# Editing a nanobody against a glutaredoxin/thioredoxin-like protein

The target is a glutaredoxin/thioredoxin-like protein from the Parcubacteria group, or possibly one domain of it. The binder is a nanobody (VHH) of 125 residues.

Target sequence: MKKITLDVLTTPGCIHCDEFLDFWQLIAGEWPNVTMREISIITIEGQVLARKHQMFAAPSIIVNDEVFASGGFNTVKFVEKIRELSI

Starting nanobody: DVQLVESGGGSVQAGGSLRLSCAASGKDLDLIVMGWFRQAPGKEREGVAAGDAVLRRTYYADSVKGRFTVSLDNAENTVYLQMNSLKPEDTALYYCAATRRYIRQPLPPENYAYWGQGTQVTVSS

This is the structural model for those sequences.
Amino acid sequence: MKKITLDVLTTPGCIHCDEFLDFWQLIAGEWPNVTMREISIITIEGQVLARKHQMFAAPSIIVNDEVFASGGFNTVKFVEKIRELSI
Amino acid sequence: DVQLVESGGGSVQAGGSLRLSCAASGKDLDLIVMGWFRQAPGKEREGVAAGDAVLRRTYYADSVKGRFTVSLDNAENTVYLQMNSLKPEDTALYYCAATRRYIRQPLPPENYAYWGQGTQVTVSS
């Protein structure tokens, strides 16, 4: 499977961020080709990512350095994207 | 905010077939798992079959394997249950259920957040 990077930009106290991370934790074993990083907006790296992608809402889900979703996410569409990129 | 509407219930003779449908409607649908449950009088609600849109897997109670087929149309937010070789012991109120959260065990009813009102299936001898 092709390698995939998954960067999740979060903010403190973000309920939808926790929902995505909990979901990913449950299925990540099916996708060993995906390297996930959780990056908080309050860190230097988080600020850099936020400016690079012009992100204004959390969670920001970035796949192979391209924004998939911001402020919310569709779980099934996300997994379909991972599946397509894995081929 | 999610409404589930079942259809396709009815009465049939033993050995017959029925097809149940459940359509979801509402705002921001992201239904990851949809399933079918049943409850006969005096019994606990039990999982029958479920479909997982994320891993594209299906799950069945042992009592219905080989006779029932669940299928999920995620584009239409609809789950189906094809019931073949029906037996009197399949008589029950059949419920559709769904959840936005990923669950590892899709047959326990406590894992589901949204429920339909149910459709009656009656199988006579």

Numbering runs sequentially along each chain, with no antibody scheme. The target's site comprises helical residues F23, L26, I27, E30, T75, V76, V79 and R83, and loop residues W31, F73 and N74.

At the start, the binder's CDR1 loop lies against target residues 74 to 76. CDR2 and CDR3 share a hydrophobic patch around target F23 and I27, and CDR2 also reaches the charges beside it. All the structures and binding outcomes here are computed, and none is measured. Each mutant is compared with the baseline, the best design so far.

## I103T

What happens when I103T puts a small, polar residue into CDR3? Predicted binding is stronger, and the mutant becomes the baseline. Neither side chain steadily touches the target, but binder I32 now reaches target V76, and binder R104 hydrogen-bonds to the backbone of target L26. The benefit may come indirectly, through the loop's shape.

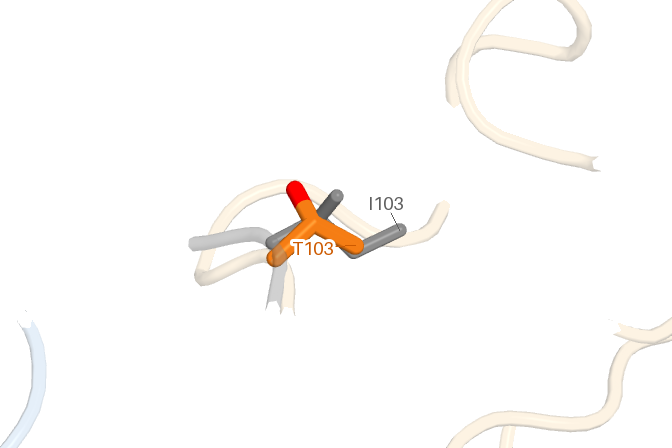
I103T, with the old side chain gray and the new one orange; target residues, blue in close-ups, are too distant to appear here. The close-ups each come from a single predicted structure, whose polar contacts are dashed; the text follows the consensus of the predictions, so the two can differ.

## R57Y

How does an aromatic ring fare in CDR2, through R57Y? The edit is computed to be unfavorable. Binder R57 forms a salt bridge with target E30, which a neutral tyrosine cannot reproduce. That loss is a plausible cause, though the mutant's position on the target is uncertain.

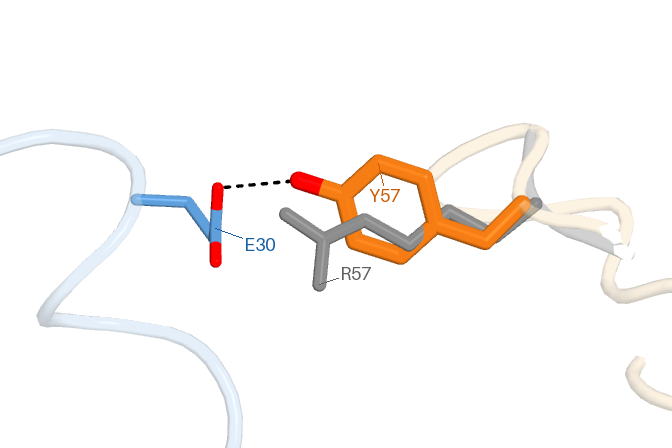
R57Y beside target E30.

## P109A

Does freeing the CDR3 backbone with P109A matter? It is predicted to be tolerated, with no clear gain, so the baseline stands. Neither proline nor alanine makes lasting contact with the target here.

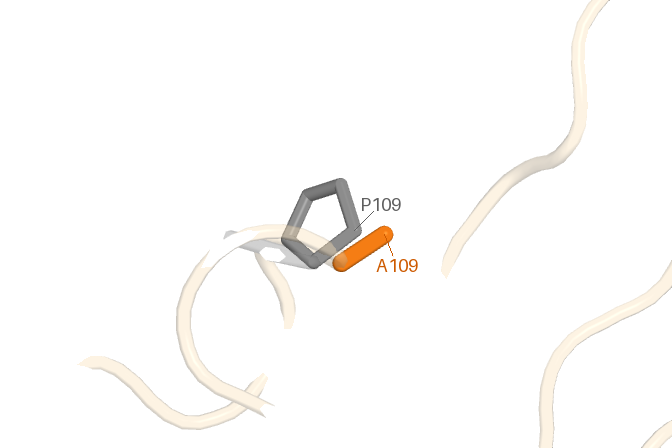
P109A, with no target residue near enough to draw.

## D30V/R57E

What does D30V/R57E do? It is predicted to be severely damaging, and the mutant cannot be placed reliably. In CDR1, binder D30 rests against target N74 and T75 and hydrogen-bonds to the side chain and backbone of T75, bonds that a valine side chain cannot make. In CDR2, glutamate would bring a like charge toward target E30. Either edit could be responsible.

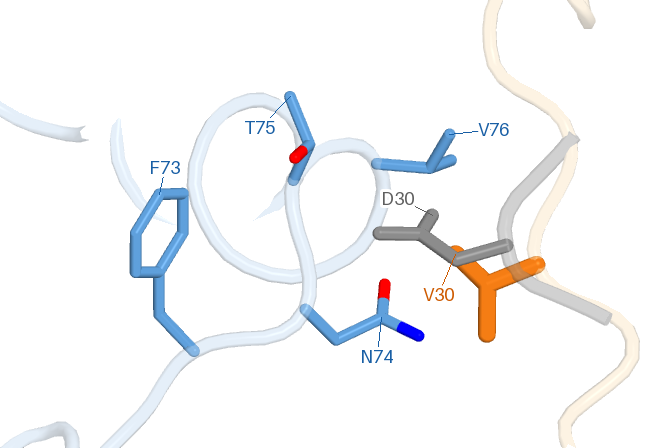
D30V, laid onto the earlier design's pose, with target F73, N74, T75 and V76.

## D30N/R101K

What about D30N/R101K? Predicted binding is essentially unchanged, and neither edit is kept. Binder N30 only grazes target residues 73 to 76, without the aspartate's hydrogen bonds, while CDR3 position 101 has no steady partner before or after. The contacts do not explain why losing those bonds costs so little.

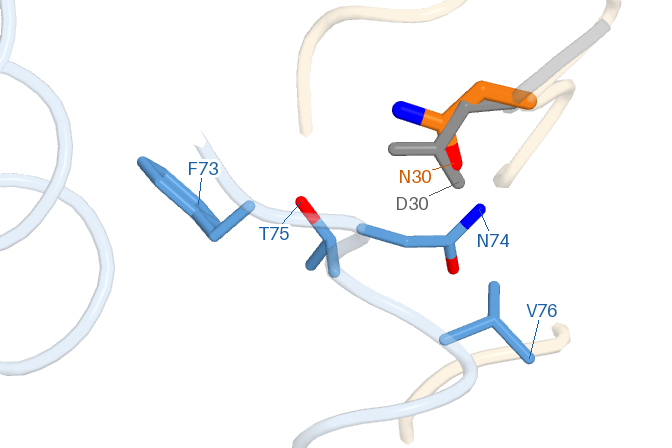
D30N beside target F73, N74, T75 and V76.

## D30S/V54Y

How does D30S/V54Y fare, shrinking one side chain and enlarging another? Predicted binding is far weaker, with no dependable bound arrangement. Binder V54 in CDR2 nestles against target F23, I27 and V79, where tyrosine may be too bulky. Serine may also be too short for the bonds to target T75, and the effects cannot be separated.

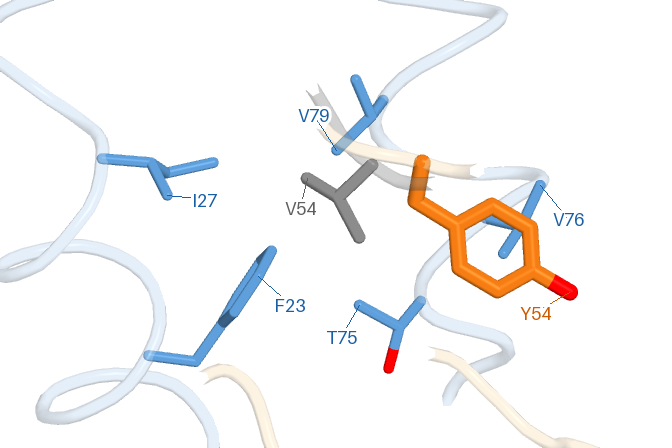
V54Y, laid onto the earlier design's pose, with target F23, I27, T75, V76 and V79.

## I32L/R101Y

What follows from I32L/R101Y? The pair is computed to be strongly unfavorable and leaves the binding geometry unresolved. Binder I32 in CDR1 leans on target T75 and V76, and leucine's different branching may fit poorly there. Binder R101 has no steady contact to lose, but a tyrosine could still disturb CDR3.

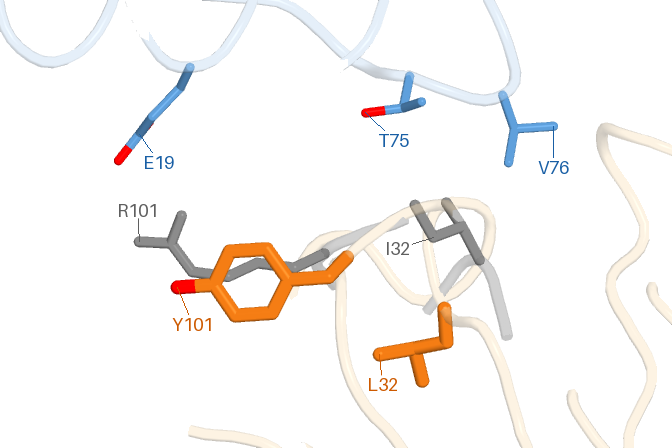
I32L/R101Y, laid onto the earlier design's pose, with target E19, T75 and V76.

## I32P/L55F

What do the rings of I32P/L55F bring to CDR1 and CDR2? Together they are predicted to be advantageous, and both join the baseline. Binder P32 keeps contact with target T75 but releases V76. Binder residue 55 stays against target E30 and trades W31 for I27.

Meanwhile, binder V54 leaves target F23 and I27, and binder R57 loses its salt bridge, so contacts alone do not explain the gain. Proline may stiffen CDR1 in a useful shape.

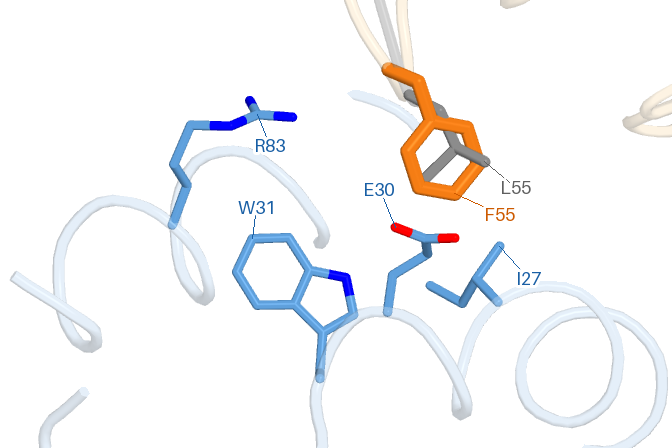
L55F among target I27, E30, W31 and R83.

## D30L

How does D30L fare, with a similar shape but no polarity? It is predicted to be highly damaging, and no trustworthy pose emerges. Leucine cannot make the aspartate's hydrogen bonds to target T75, which suggests that this spot needs a polar group.

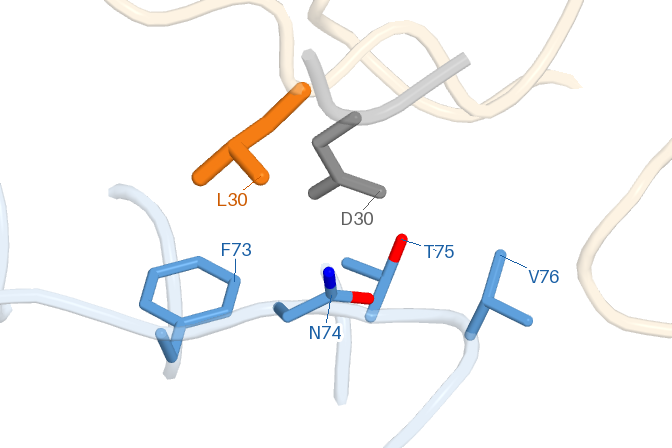
D30L beside target F73, N74, T75 and V76.

## D30E

What if D30E keeps the charge and adds a carbon? Predicted binding is much weaker. The new glutamate touches target N74 but loses the packing and hydrogen bonds with T75. Binder V54 gains contact with target T75, while the binder's own framework N74 leaves target V76. Side-chain length appears to matter as well as polarity.

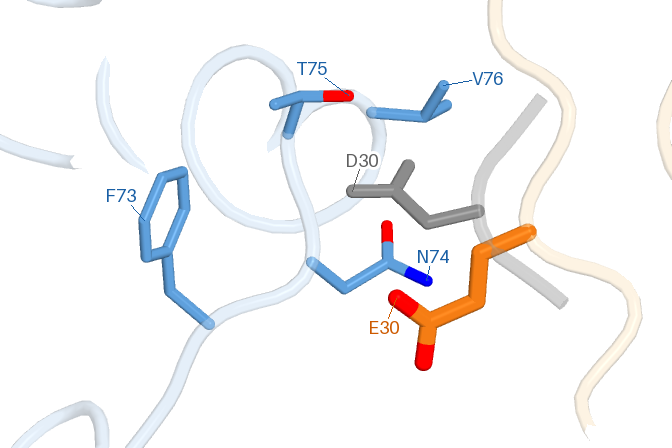
D30E beside target F73, N74, T75 and V76.

## V54N

How does CDR2 respond to V54N? The edit is computed to be very unfavorable, leaving the binder's placement in doubt. Binder V54 sits against target V79, and its backbone hydrogen-bonds to target R83. Asparagine is close in size, so the likely problem is a polar amide on a hydrophobic surface.

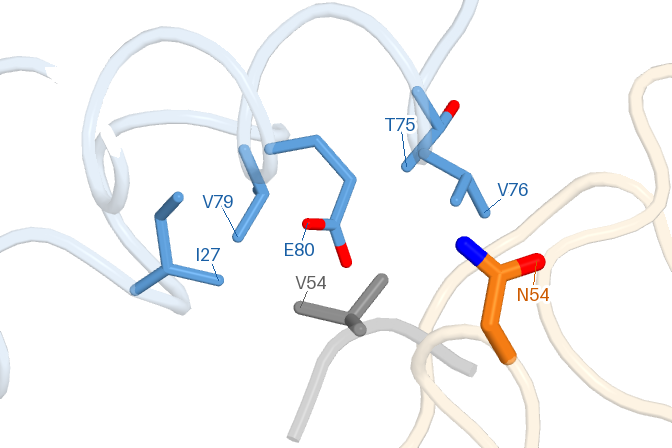
V54N, laid onto the earlier design's pose, with target I27, T75, V76, V79 and E80.

## P32D/R104Y

Where does P32D/R104Y lead? Predicted binding is far weaker. Binder D32 adds a hydrogen bond to target T75 but lacks proline's rigidity. In CDR3, binder R104 bonds to the backbone of target L26 and pairs with the charge of E30, whereas tyrosine lies against L26 and offers E30 only a hydrogen bond.

Binder R57 regains its salt bridge, but some packing against target T75 and V76 is lost. Either edit may account for the decline.

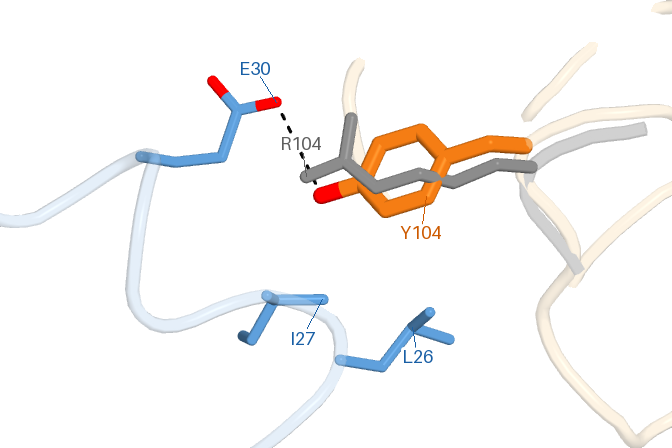
R104Y beside target L26, I27 and E30.

## R101I

What does R101I do alone in CDR3? It is predicted to be damaging. In this baseline, binder R101 lies against target E19 and forms a salt bridge with it, while isoleucine finds no steady partner. That loss seems to outweigh new contacts from binder D30 to target V76 and from binder V54 to target F23.

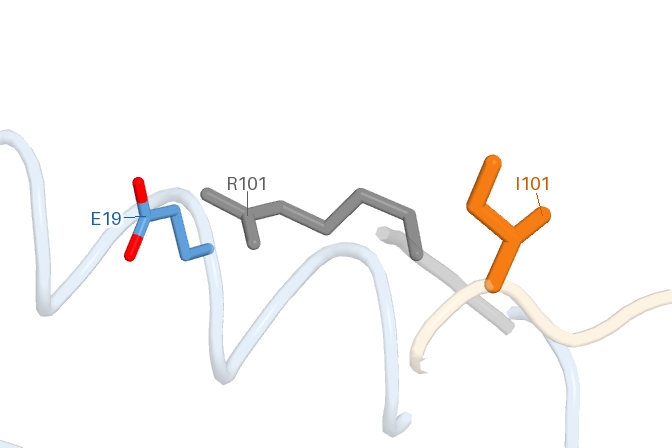
R101I near target E19.

## R56G

What if R56G removes a CDR2 side chain altogether? The result is computed to be strongly unfavorable, without a convincing bound structure. Binder R56 presses against target R83 despite their like charges. Glycine removes any repulsion, but the lost packing or a looser backbone probably costs more.

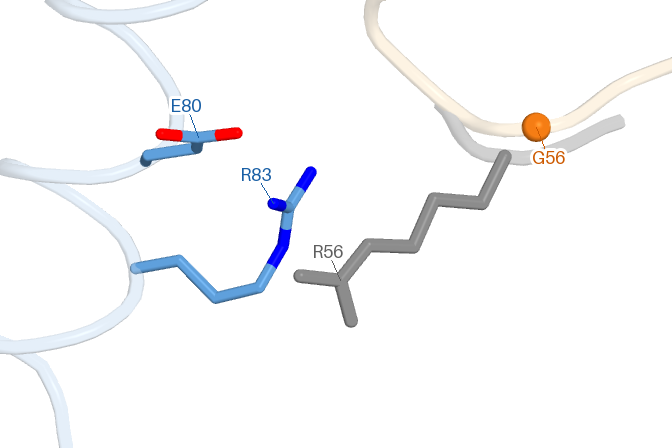
R56G near target E80 and R83.

## R56K/R57S

How does R56K/R57S compare? It is predicted to be tolerated, about level with the baseline, and is not carried forward. Binder K56 stays near target R83, though without the arginine's packing. Binder R57 only brushes target E30 in this baseline, which may be why a serine with no steady contact can replace it.

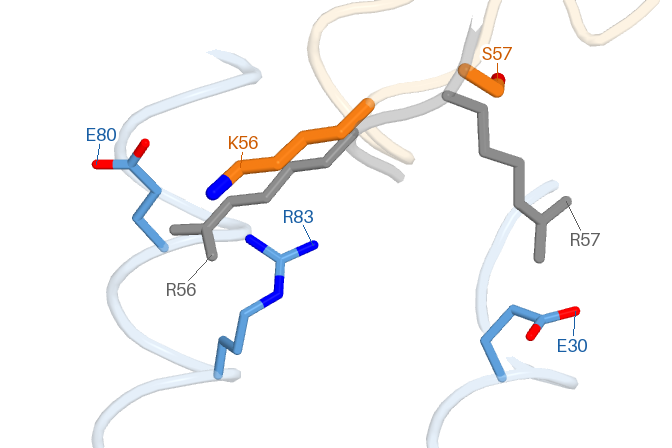
R56K/R57S with target E30, E80 and R83.

## P32N

What is the effect of P32N in CDR1? Predicted binding is much weaker, and the mutant's pose is uncertain. Binder P32 rests its nonpolar ring on target T75. Asparagine is more polar and more flexible, and either property could unsettle the loop.

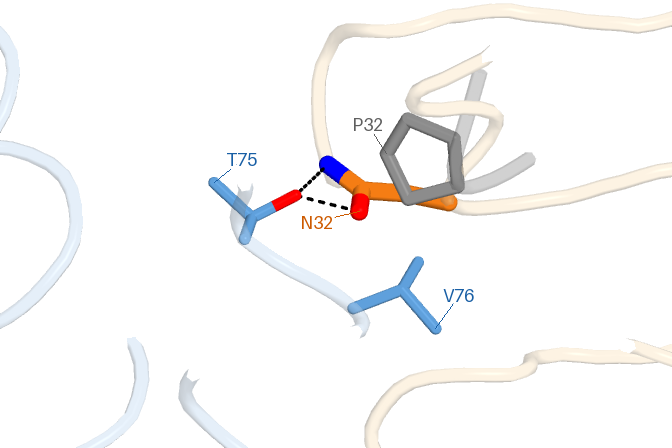
P32N beside target T75 and V76.

## D30N

What does D30N do by itself on the current baseline? It is computed to be favorable and is kept. Binder N30 retains the packing against target N74 and T75 and the hydrogen bonds to T75, and adds a bond to the backbone of target F73. The amide can donate a hydrogen bond where aspartate only accepts, which plausibly explains the gain. The neutral D30N/R101K result involves both another edit and a different baseline.

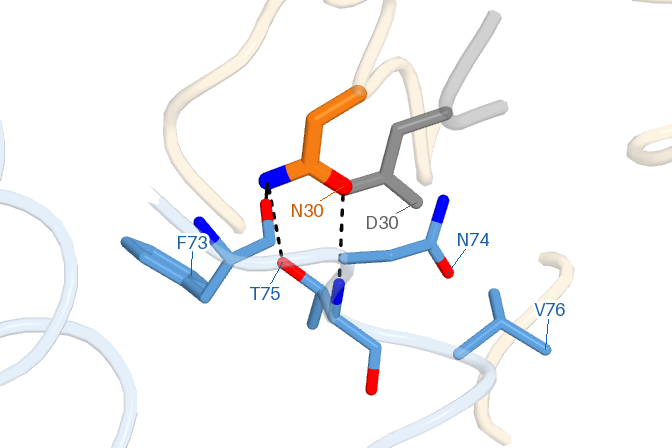
D30N beside target F73, N74, T75 and V76.

## F55L/R100K

What happens when F55L/R100K restores the CDR2 leucine and alters CDR3? The pair is predicted to be advantageous and becomes the baseline. Binder L55 touches target W31 as well as I27 and E30. Binder V54 returns to target F23 and I27, and binder A53 meets target V76.

In exchange, binder K100 lacks the arginine's hydrogen bond to target H16 and salt bridge with E19, and binder P32 leaves target T75. Better hydrophobic seating of CDR2 may outweigh these losses, but neither edit is tested alone.

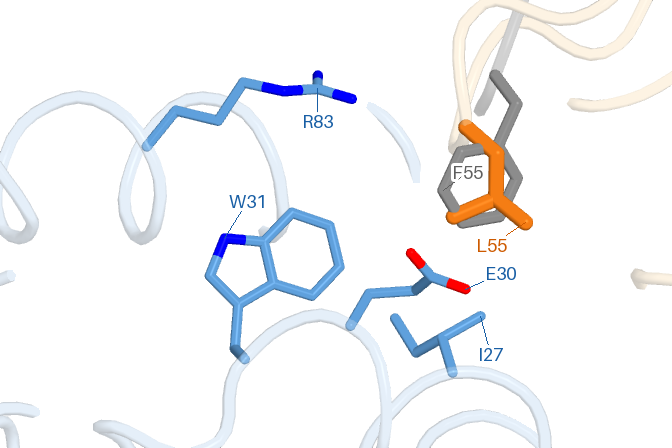
F55L among target I27, E30, W31 and R83.

## R101E/Y102W

How does CDR3 take the reversed charge and larger ring of R101E/Y102W? Predicted binding is far weaker. Binder W102 covers target F23, L26 and I27 as tyrosine does, and binder residue 101 has no steady contact in either form.

Elsewhere, binder N30 loses its bond to target F73 and binder L55 leaves target I27, although CDR1 gains contacts with target N74, T75 and V76. Tryptophan may shift the binder, or glutamate may be repelled by target E19. The contacts do not settle which.

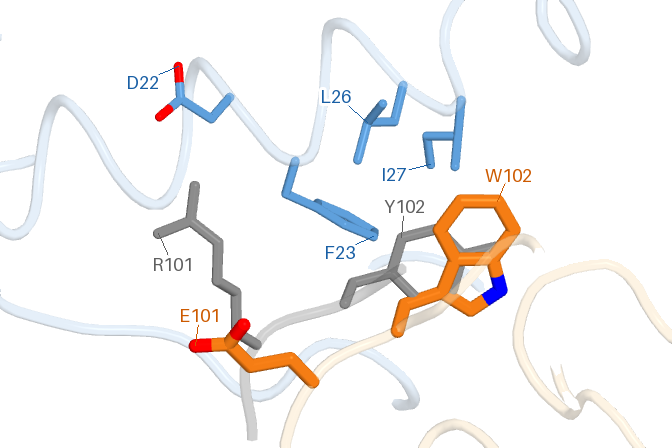
R101E/Y102W with target D22, F23, L26 and I27.

## What this target wants from a binder

The best design overall is the one reached with F55L/R100K. It differs from the start by D30N/I32P/R100K/I103T, its predicted binding is far stronger, and its interface is modelled with confidence.

Final sequence: DVQLVESGGGSVQAGGSLRLSCAASGKDLNLPVMGWFRQAPGKEREGVAAGDAVLRRTYYADSVKGRFTVSLDNAENTVYLQMNSLKPEDTALYYCAATKRYTRQPLPPENYAYWGQGTQVTVSS

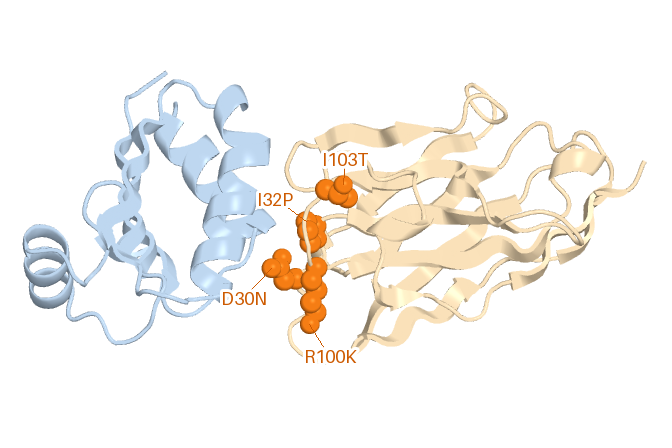
The final complex, with the target pale blue, the binder pale orange and side chains that differ from the start as orange spheres.

The predictions favor a hydrophobic center built from modest side chains and an aromatic ring. Binder A53, V54 and L55 together cover target F23, I27, W31, V76 and V79, while binder Y102 lies across target F23, L26 and I27. Asparagine at binder position 54 is strongly disfavored. Extra bulk at 54 or 102 is suspect, though seen only in paired edits.

Beside that center, the predictions favor a short, polar side chain at binder position 30 to bond with target F73 and T75. Asparagine does best and aspartate serves, while leucine and the longer glutamate fare badly. At binder position 32, isoleucine and proline appear in favored designs, and asparagine is one to avoid.

At the rim, the predictions favor positive charge facing target E30, supplied by binder R57 and R104, although the need for R57 seems to vary with the baseline. Binder position 56 accepts a long, basic side chain but not glycine, and position 101 does better with arginine than with isoleucine. Threonine is favored over isoleucine at binder position 103 despite having no steady contact, so residues that support the loops also deserve attention.